User: What chemical problem does this site on 3-isopropylmalate dehydratase from Alcaligenaceae pose?

Target: MTQRHRVWRVGENIDTDALAPGAYMKLDLQAMASHCLENHYPGLAAAIRPGDVLVAGHNFGIGSSREQAAGVLVQLGVKAVVAPSFSGLYFRNAFNLGLLAVVCADADRIPEGSEIEIDTDAAVIRVFASPTRAAGTSHSQDGNAHPDPASARVLACQKIPDFLANMAKAGGLLAQLQQQLAHTTP

Starting binder: MSEKELLKELKELMKNPKIPFRSKKELEKEIRSIKDKKLKVAYLEIVIENARRFKKETDEFLKKQ

Computed backbone of the complex, before any changes:
């Protein structure tokens, strides 16, 4: 039905320089993307595969208005970022470039290595334990034990209006406009 | 609105940081390539409408986060 996405976690206050370091601004986007989050999560840029998602803490994308901070994630194949809050300029750049930005107050309940479904119509994120974690759940080590591995945890997220959701699917604002114009001519 | 008036309005929207245009030069080139005057006016109207709606939708969404 909906796709399941592998989860990579980063912290809170991830700024635009962490995502697209100023030291590499003269590189093309593909080369710059290999340095994305290199000091916050070494090896992440090389490990990301198309369709993966980032889960972050508060204030994702604070700092400058550089489009490259969203562009590098798109270049790496990141489908979405899930966080409790985003910088307003970052949020706008993300949708303009076709990156889905999902506001989820309970994003801290999404473990690294889990899989999620993002249902924008229902405004929920369904969280599934990883196969390795599911095999280990009978050996809970703390008070954060997950439900039975056969069931998904459902987290509410803020409803993304259809206009913005369709923009992300189309690949950004310019792509969406071009699609609309093509449908208005005989 | 006339093509001249629509182009002026688009230039004002391009100055707004809450309306990121990924490639202003490519958009301007695309507009210049449209030879049919009625089609160019329709294209400009759609561009402006979507840009204003983008700002409205993002403003409303971000107030709630």
């Amino acid at each position: 039905m909906t796709q399941r996405h592998r989860v990579w976690r980063v912290g809170e206050n991830i700024d635009t320089d962490a995502l697209a370091p100023g030291a590499y601004m003269k590189l093309d986007l593909q080369a710059m993307a290999s340095h994305c989050l290199e000091n916050h999560y070494p090896g992440l840029a090389a490990a990301i595969r198309p369709g993966d998602v980032l889960v972050a803490g508060h204030n994702f994308g604070i700092g400058s208005s550089r489009e490259q901070a969203a562009g590098v994630l798109v270049q790496l194949g990141v489908k979405a970022v899930v966080a409790p809050s985003f910088s307003g300029l970052y949020f706008r750049n993300a949708f303009n470039l076709g990156l889905l930005a999902v506001v989820c107050a309970d994003a801290d309940r999404i473990p690294e290595g889990s899989e999620i479904e993002i249902d924008t119509d229902a405004a929920v994120i369904r969280v599934f334990a990883s196969p390795t974690r599911a095999a280990g759940t009978s050996h809970s080590q703390d008070g954060n034990a997950h439900p039975d591995p056969a069931s998904a945890r459902v987290l509410a997220c803020q409803k993304i209006p259809d206009f913005l959701a369709n923009m992300a699917k189309a690949g950004g604002l310019l792509a969406q406009l071009q699609q609309q114009l093509a449908h208005t001519t005989p | 609105m006339s093509e001249k008036e629509l182009l002026k309005e688009l230039k004002e929207l391009m100055k707004n940081p809450k309306i990121p245009f990924r490639s202003k030069k490519e958009l301007e080139k695309e507009i210049r390539s449209i030879k049919d005057k009625k089609l160019k006016v329709a294209y400009l109207e759609i561009v402006i409408e979507n840009a204003r709606r983008f700002k409205k939708e993002t403003d409303e969404f971000l107030k709630k986060q």

Model: A binder must cover a largely helical, greasy surface, including target F91, F163, L164 and L177, while accommodating the charged R92 and several polar amides. Every structure and binding outcome here is computed rather than measured.

User: Each round edits the template, the best design so far. Is D59I, in binder helix 3, affinity-enhancing, affinity-reducing or neutral?

Model: Strongly affinity-reducing, by prediction. D59 forms a salt bridge with target R92, and the variant has no reliable pose. A greasy, branched side chain probably makes a poor neighbor for that charge.

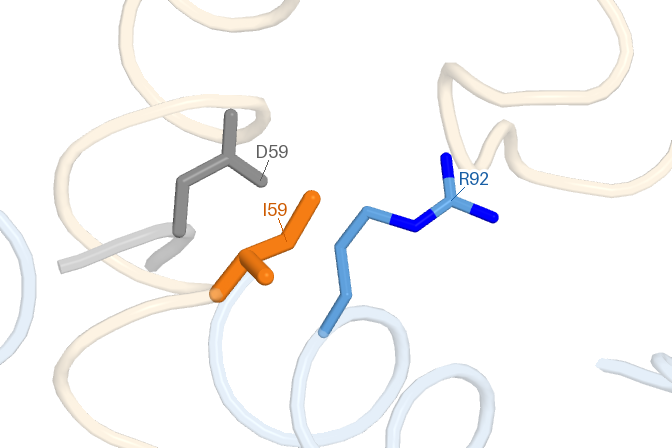
D59I near target R92, with the old side chain gray, the new one orange and target residues blue. In every panel, a dashed line is a polar contact in that particular model; the text goes by what most predictions agree on, which may be fewer bonds.

User: Briefly: R22A+F54M+F61R and binding?

Model: Predicted to impair it greatly. In the template, R22 in helix 2 touches target L97. In helix 3, F54 lies against target R92, L164 and M167, and F61 against a patch including F91, V103, I160 and P161. The variant cannot be placed confidently. Losing two aromatic rings may be costly, but no edit can be singled out.

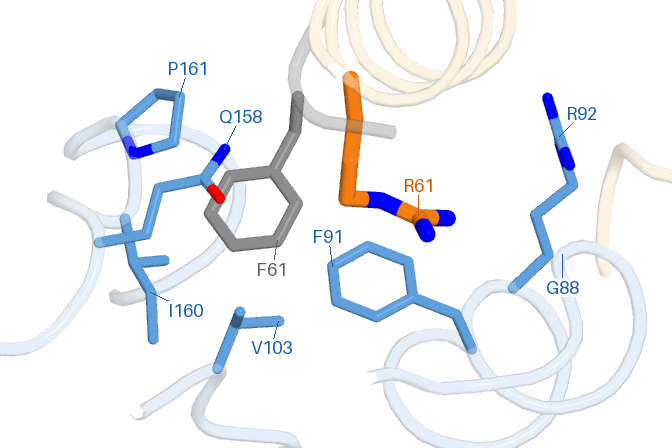
F61R, laid onto the template's pose, near target F91, V103, I160 and P161.

User: Would F54Y make the binder bind differently from the template?

Model: Yes, more weakly in the model, with an uncertain pose. The ring survives, so the added hydroxyl presumably fits poorly in the space by target R92, L164 and M167.

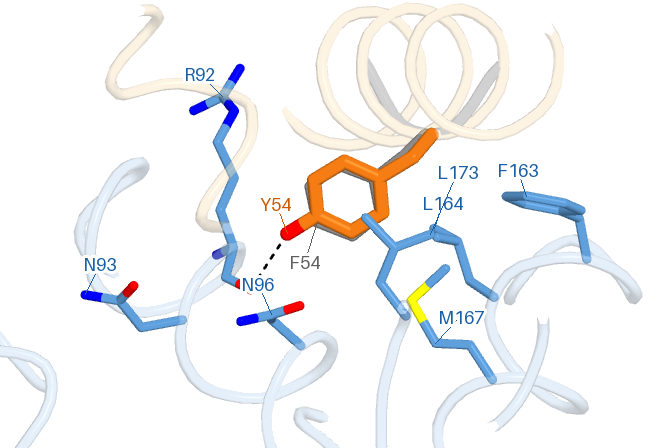
F54Y with target R92, F163, L164 and M167.

User: How would you classify R53M, in helix 3?

Model: Strongly affinity-enhancing, as computed, and it becomes the template. Both side chains rest on target F163, but methionine probably covers that ring without the cost of shielding a charge from water. Binder L39 and I46 gain contacts with target T185 and Q180. The R22 backbone gains a hydrogen bond to target N96, while the Q65 backbone loses one to target Q158.

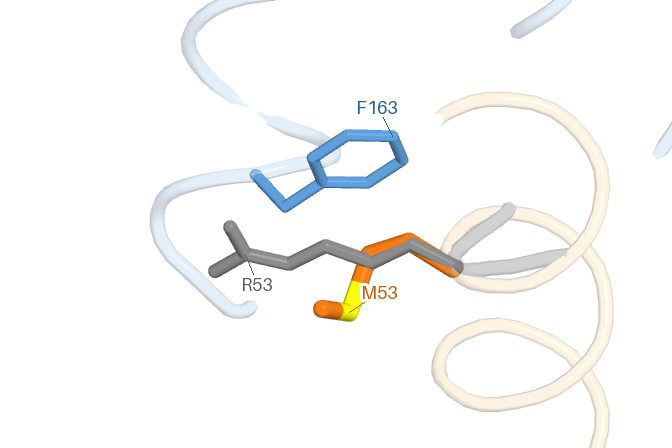
R53M beside target F163.

User: What does R22Y+L27I+D59E do to binding?

Model: It has essentially no predicted effect, so the template stays. Y22 keeps the contacts with target N96 and L97 and adds E67. In helix 2, I27 meets target L177, which L27 only grazes. E59 remains acidic but gives up the salt bridge to target R92. Gains and losses may cancel, or that bridge may be dispensable.

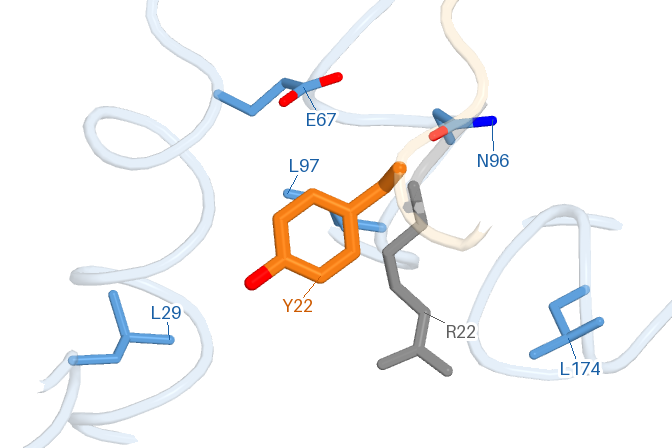
R22Y with target E67, N96 and L97.

User: Would F54V bind any differently?

Model: Yes, much more weakly by prediction, and no dependable pose emerges. Valine is hydrophobic but probably too short to span target R92, F163, L164 and M167 as phenylalanine does.

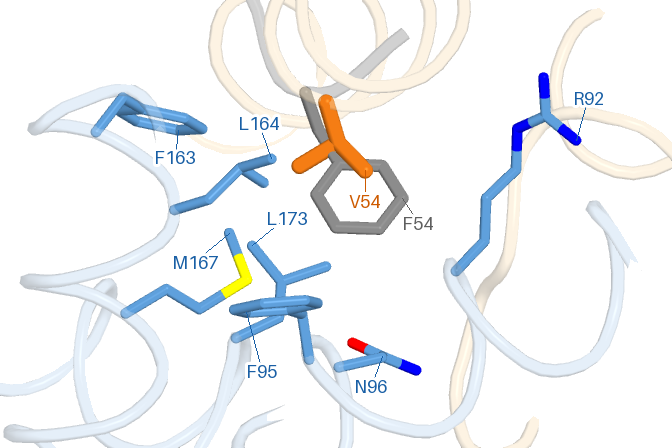
F54V with target R92, F163, L164 and M167.

User: Is A51V, in helix 3, enhancing, reducing or neutral?

Model: Neutral in the model. Neither side chain touches the target consistently, so the extra bulk seems to have nothing to cover. The contacts from binder R22 to target N96 and binder L39 to target T185 drop out at no evident cost.

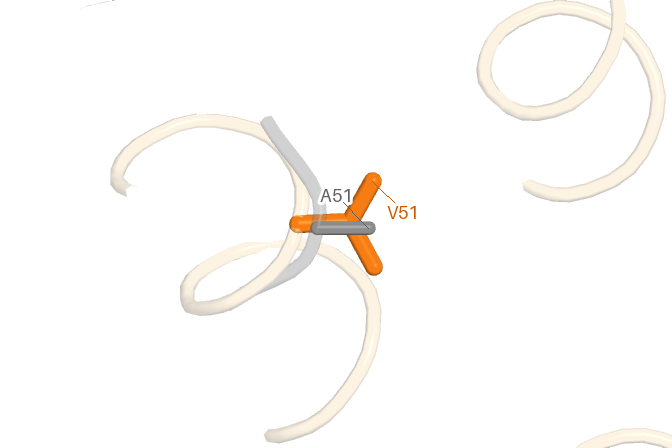
A51V, with no target residue close enough to be drawn.

User: And binding with K18R, in the loop before helix 2?

Model: No real effect is predicted. Either side chain lies against target R92, so the pairing of positive charges persists. The binder's R22 backbone bond to target N96 is lost, and the edit is not kept.

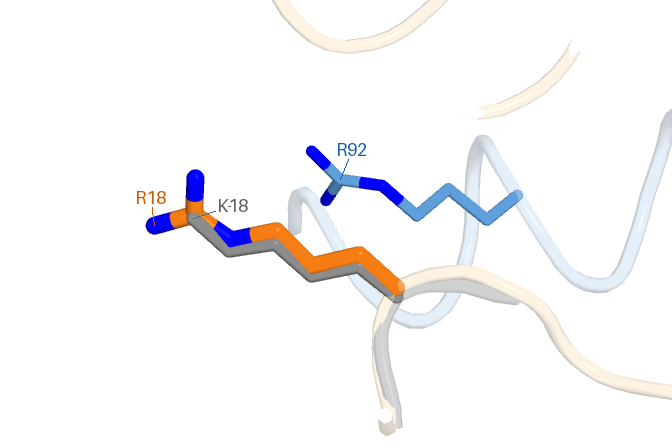
K18R beside target R92.

User: Would F54S change how the binder holds the target?

Model: Yes, it is expected to bind far more weakly, and its placement is uncertain. Small, polar serine presumably leaves target F163, L164 and M167 uncovered.

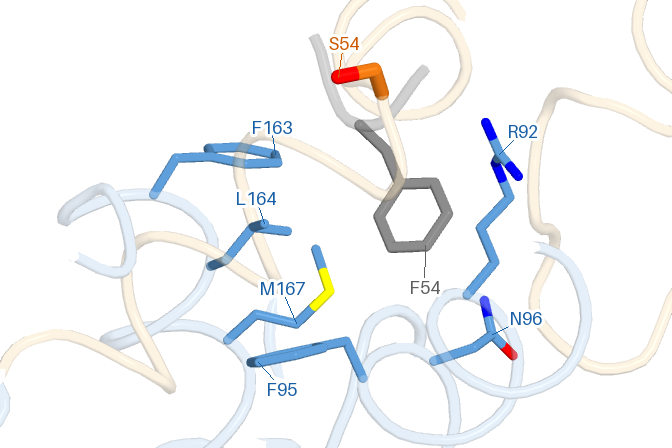
F54S, laid onto the template's pose, near target R92, F163, L164 and M167.

User: Which class does R22S fall into?

Model: Affinity-enhancing, by prediction, and it is carried forward. Serine keeps the backbone bond to target N96 and the contact with L97, and adds another hydrogen bond to N96. Binder S23 and L27 now settle against target L174 and L177. A short hydrogen-bonding side chain may let helix 2 seat more snugly.

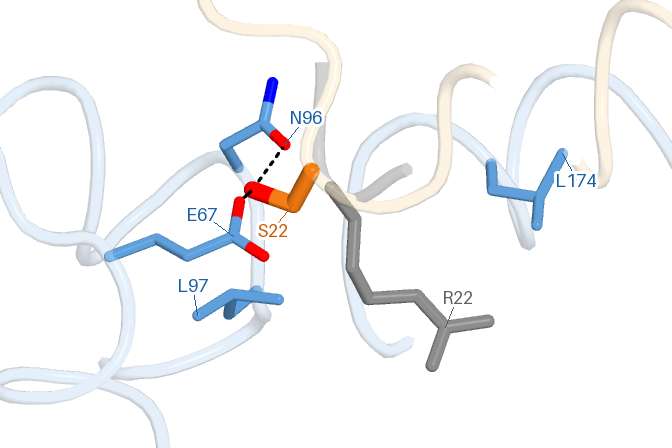
R22S with target E67, N96, L97 and L174.

User: Briefly: E30F, in helix 2, and binding?

Model: Predicted to impair it. E30 lies against target L181, whereas F30 finds no lasting partner. Binder I46 picks up that leucine, but binder P20 and S22 lose their backbone bonds to target N96, and S22 leaves target L97. In this setting the ring seems to unsettle the helix.

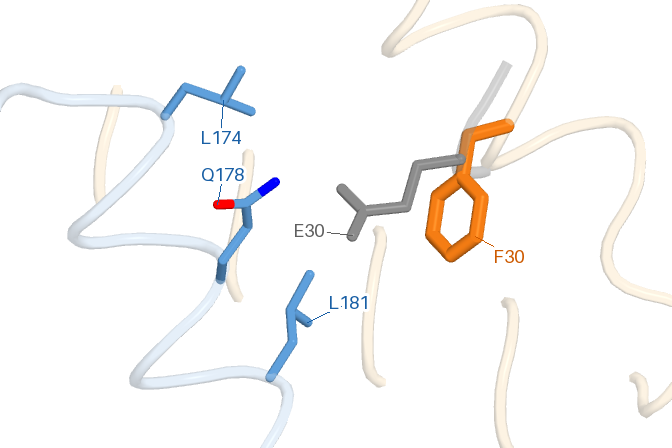
E30F near target L174, Q178 and L181.

User: Would M14L+A42L+K64E bind differently from the template?

Model: Yes, more weakly, as computed. Position 14, in helix 1, stays off the target. In helix 3, positions 42 and 64 only brush target T184 and Q158, before and after. Binder L27 and L39 lose their contacts with target L177 and T184, but nothing shows which edit is responsible.

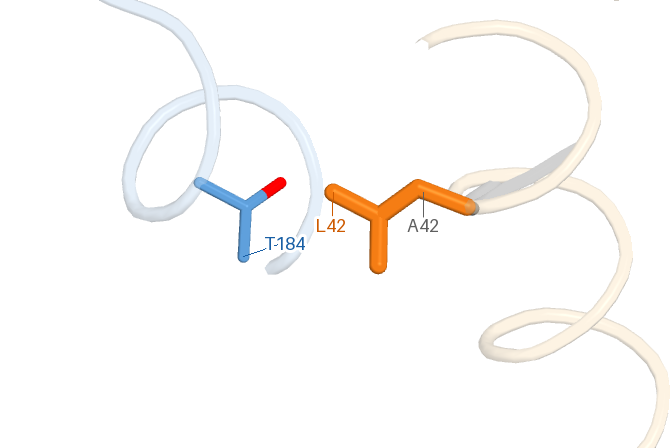
A42L near target T184.

User: How do you classify S23V+E30F+Y43F?

Model: Affinity-enhancing in the model, giving a new template. Position 23 moves from target L174 to L173. F30 covers target L174, Q178 and L181, where E30 reaches only L181. In helix 3, F43 keeps the tyrosine's contacts with target L177 and L181. Binder P20 loses its R92 contact and N96 bond on the target, while binder residues 20 to 22 engage target E67.

Since E30F alone lowers predicted binding, its value appears to depend on one or both companions. Together they may form a continuous nonpolar face over the target's leucines.

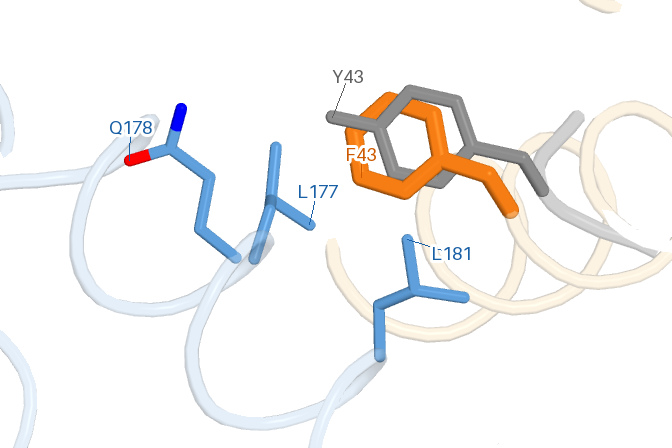
Y43F with target L177, Q178 and L181.

User: What about K64N and binding?

Model: No appreciable effect is expected, and the template stands. Both side chains merely skim target Q158 from the end of helix 3, so the charge probably matters little. Binder L39 gains a contact with target T185.

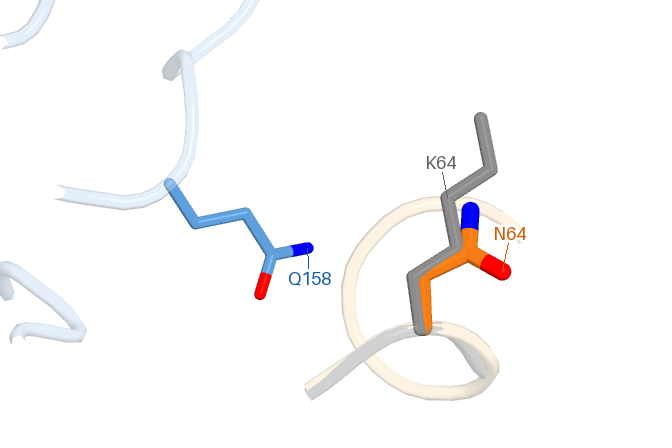
K64N near target Q158.

User: Would F54E bind any differently?

Model: Yes, more weakly by prediction. F54 touches target R92, N96, F163, L164 and M167, while glutamate retains only F163 and forms no salt bridge with R92. Binder N50 also loses its hydrogen bond to target Q176, and binder T58 its contact with target L164. This spot seems to need nonpolar bulk more than a countercharge.

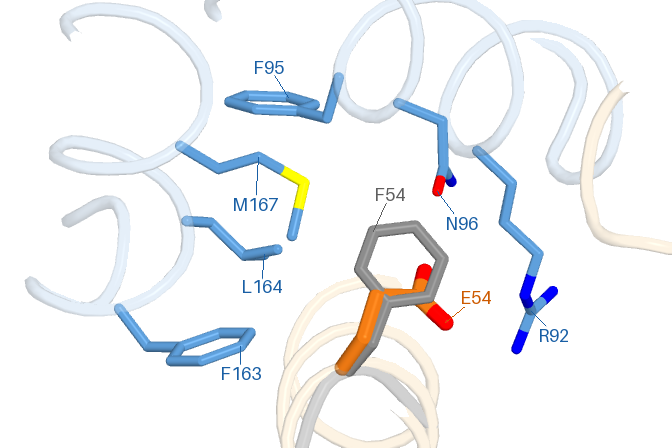
F54E with target R92, F163, L164 and M167.

User: Is L27V enhancing, reducing or neutral?

Model: Neutral, as modelled, so it is not kept. Valine retains target L177 and adds L174, and binder I46 also reaches target L177. Either aliphatic side chain apparently serves here.

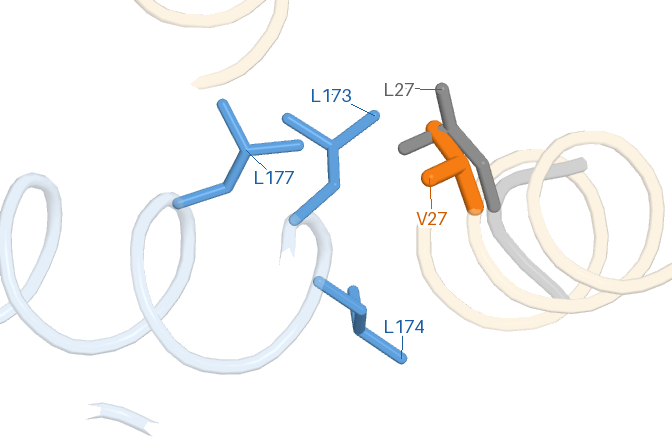
L27V with target L173, L174 and L177.

User: Which design is best overall, and what does this target want?

Model: The best carries R22S+S23V+E30F+Y43F+R53M. It has a confidently modelled interface and is predicted to bind far better than the starting binder.

Final binder: MSEKELLKELKELMKNPKIPFSVKKELEKFIRSIKDKKLKVAFLEIVIENARMFKKETDEFLKKQ

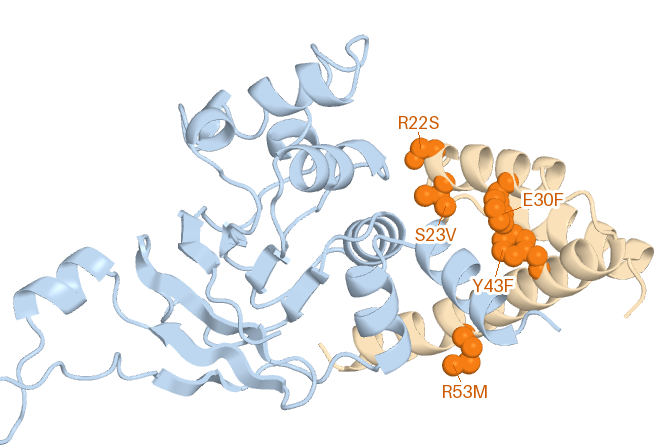
The whole final complex, with the target pale blue, the binder pale orange and side chains that differ from the start as orange spheres.

The predictions favor a nonpolar face on binder helix 3: phenylalanine at 54 against target F163, L164 and M167, and methionine over arginine at 53 beside target F163. Binder F61 makes broad contact around target F91, V103 and P161, though it is never edited alone. An acidic residue at 59 appears to suit target R92.

On helix 2, they favor serine over arginine at 22, which hydrogen-bonds to target E67 in the final design. Binder V23, F30 and F43 work as a set over target L173, L174, L177 and L181, with leucine or valine at 27. Binder N50 supplies hydrogen bonds to target Q176 and Q180.

They weigh against smaller, hydroxylated or acidic replacements at 54, isoleucine at 59, and phenylalanine at 30 without its companions. Positions 18, 51 and 64 offer no predicted gain from the edits tried.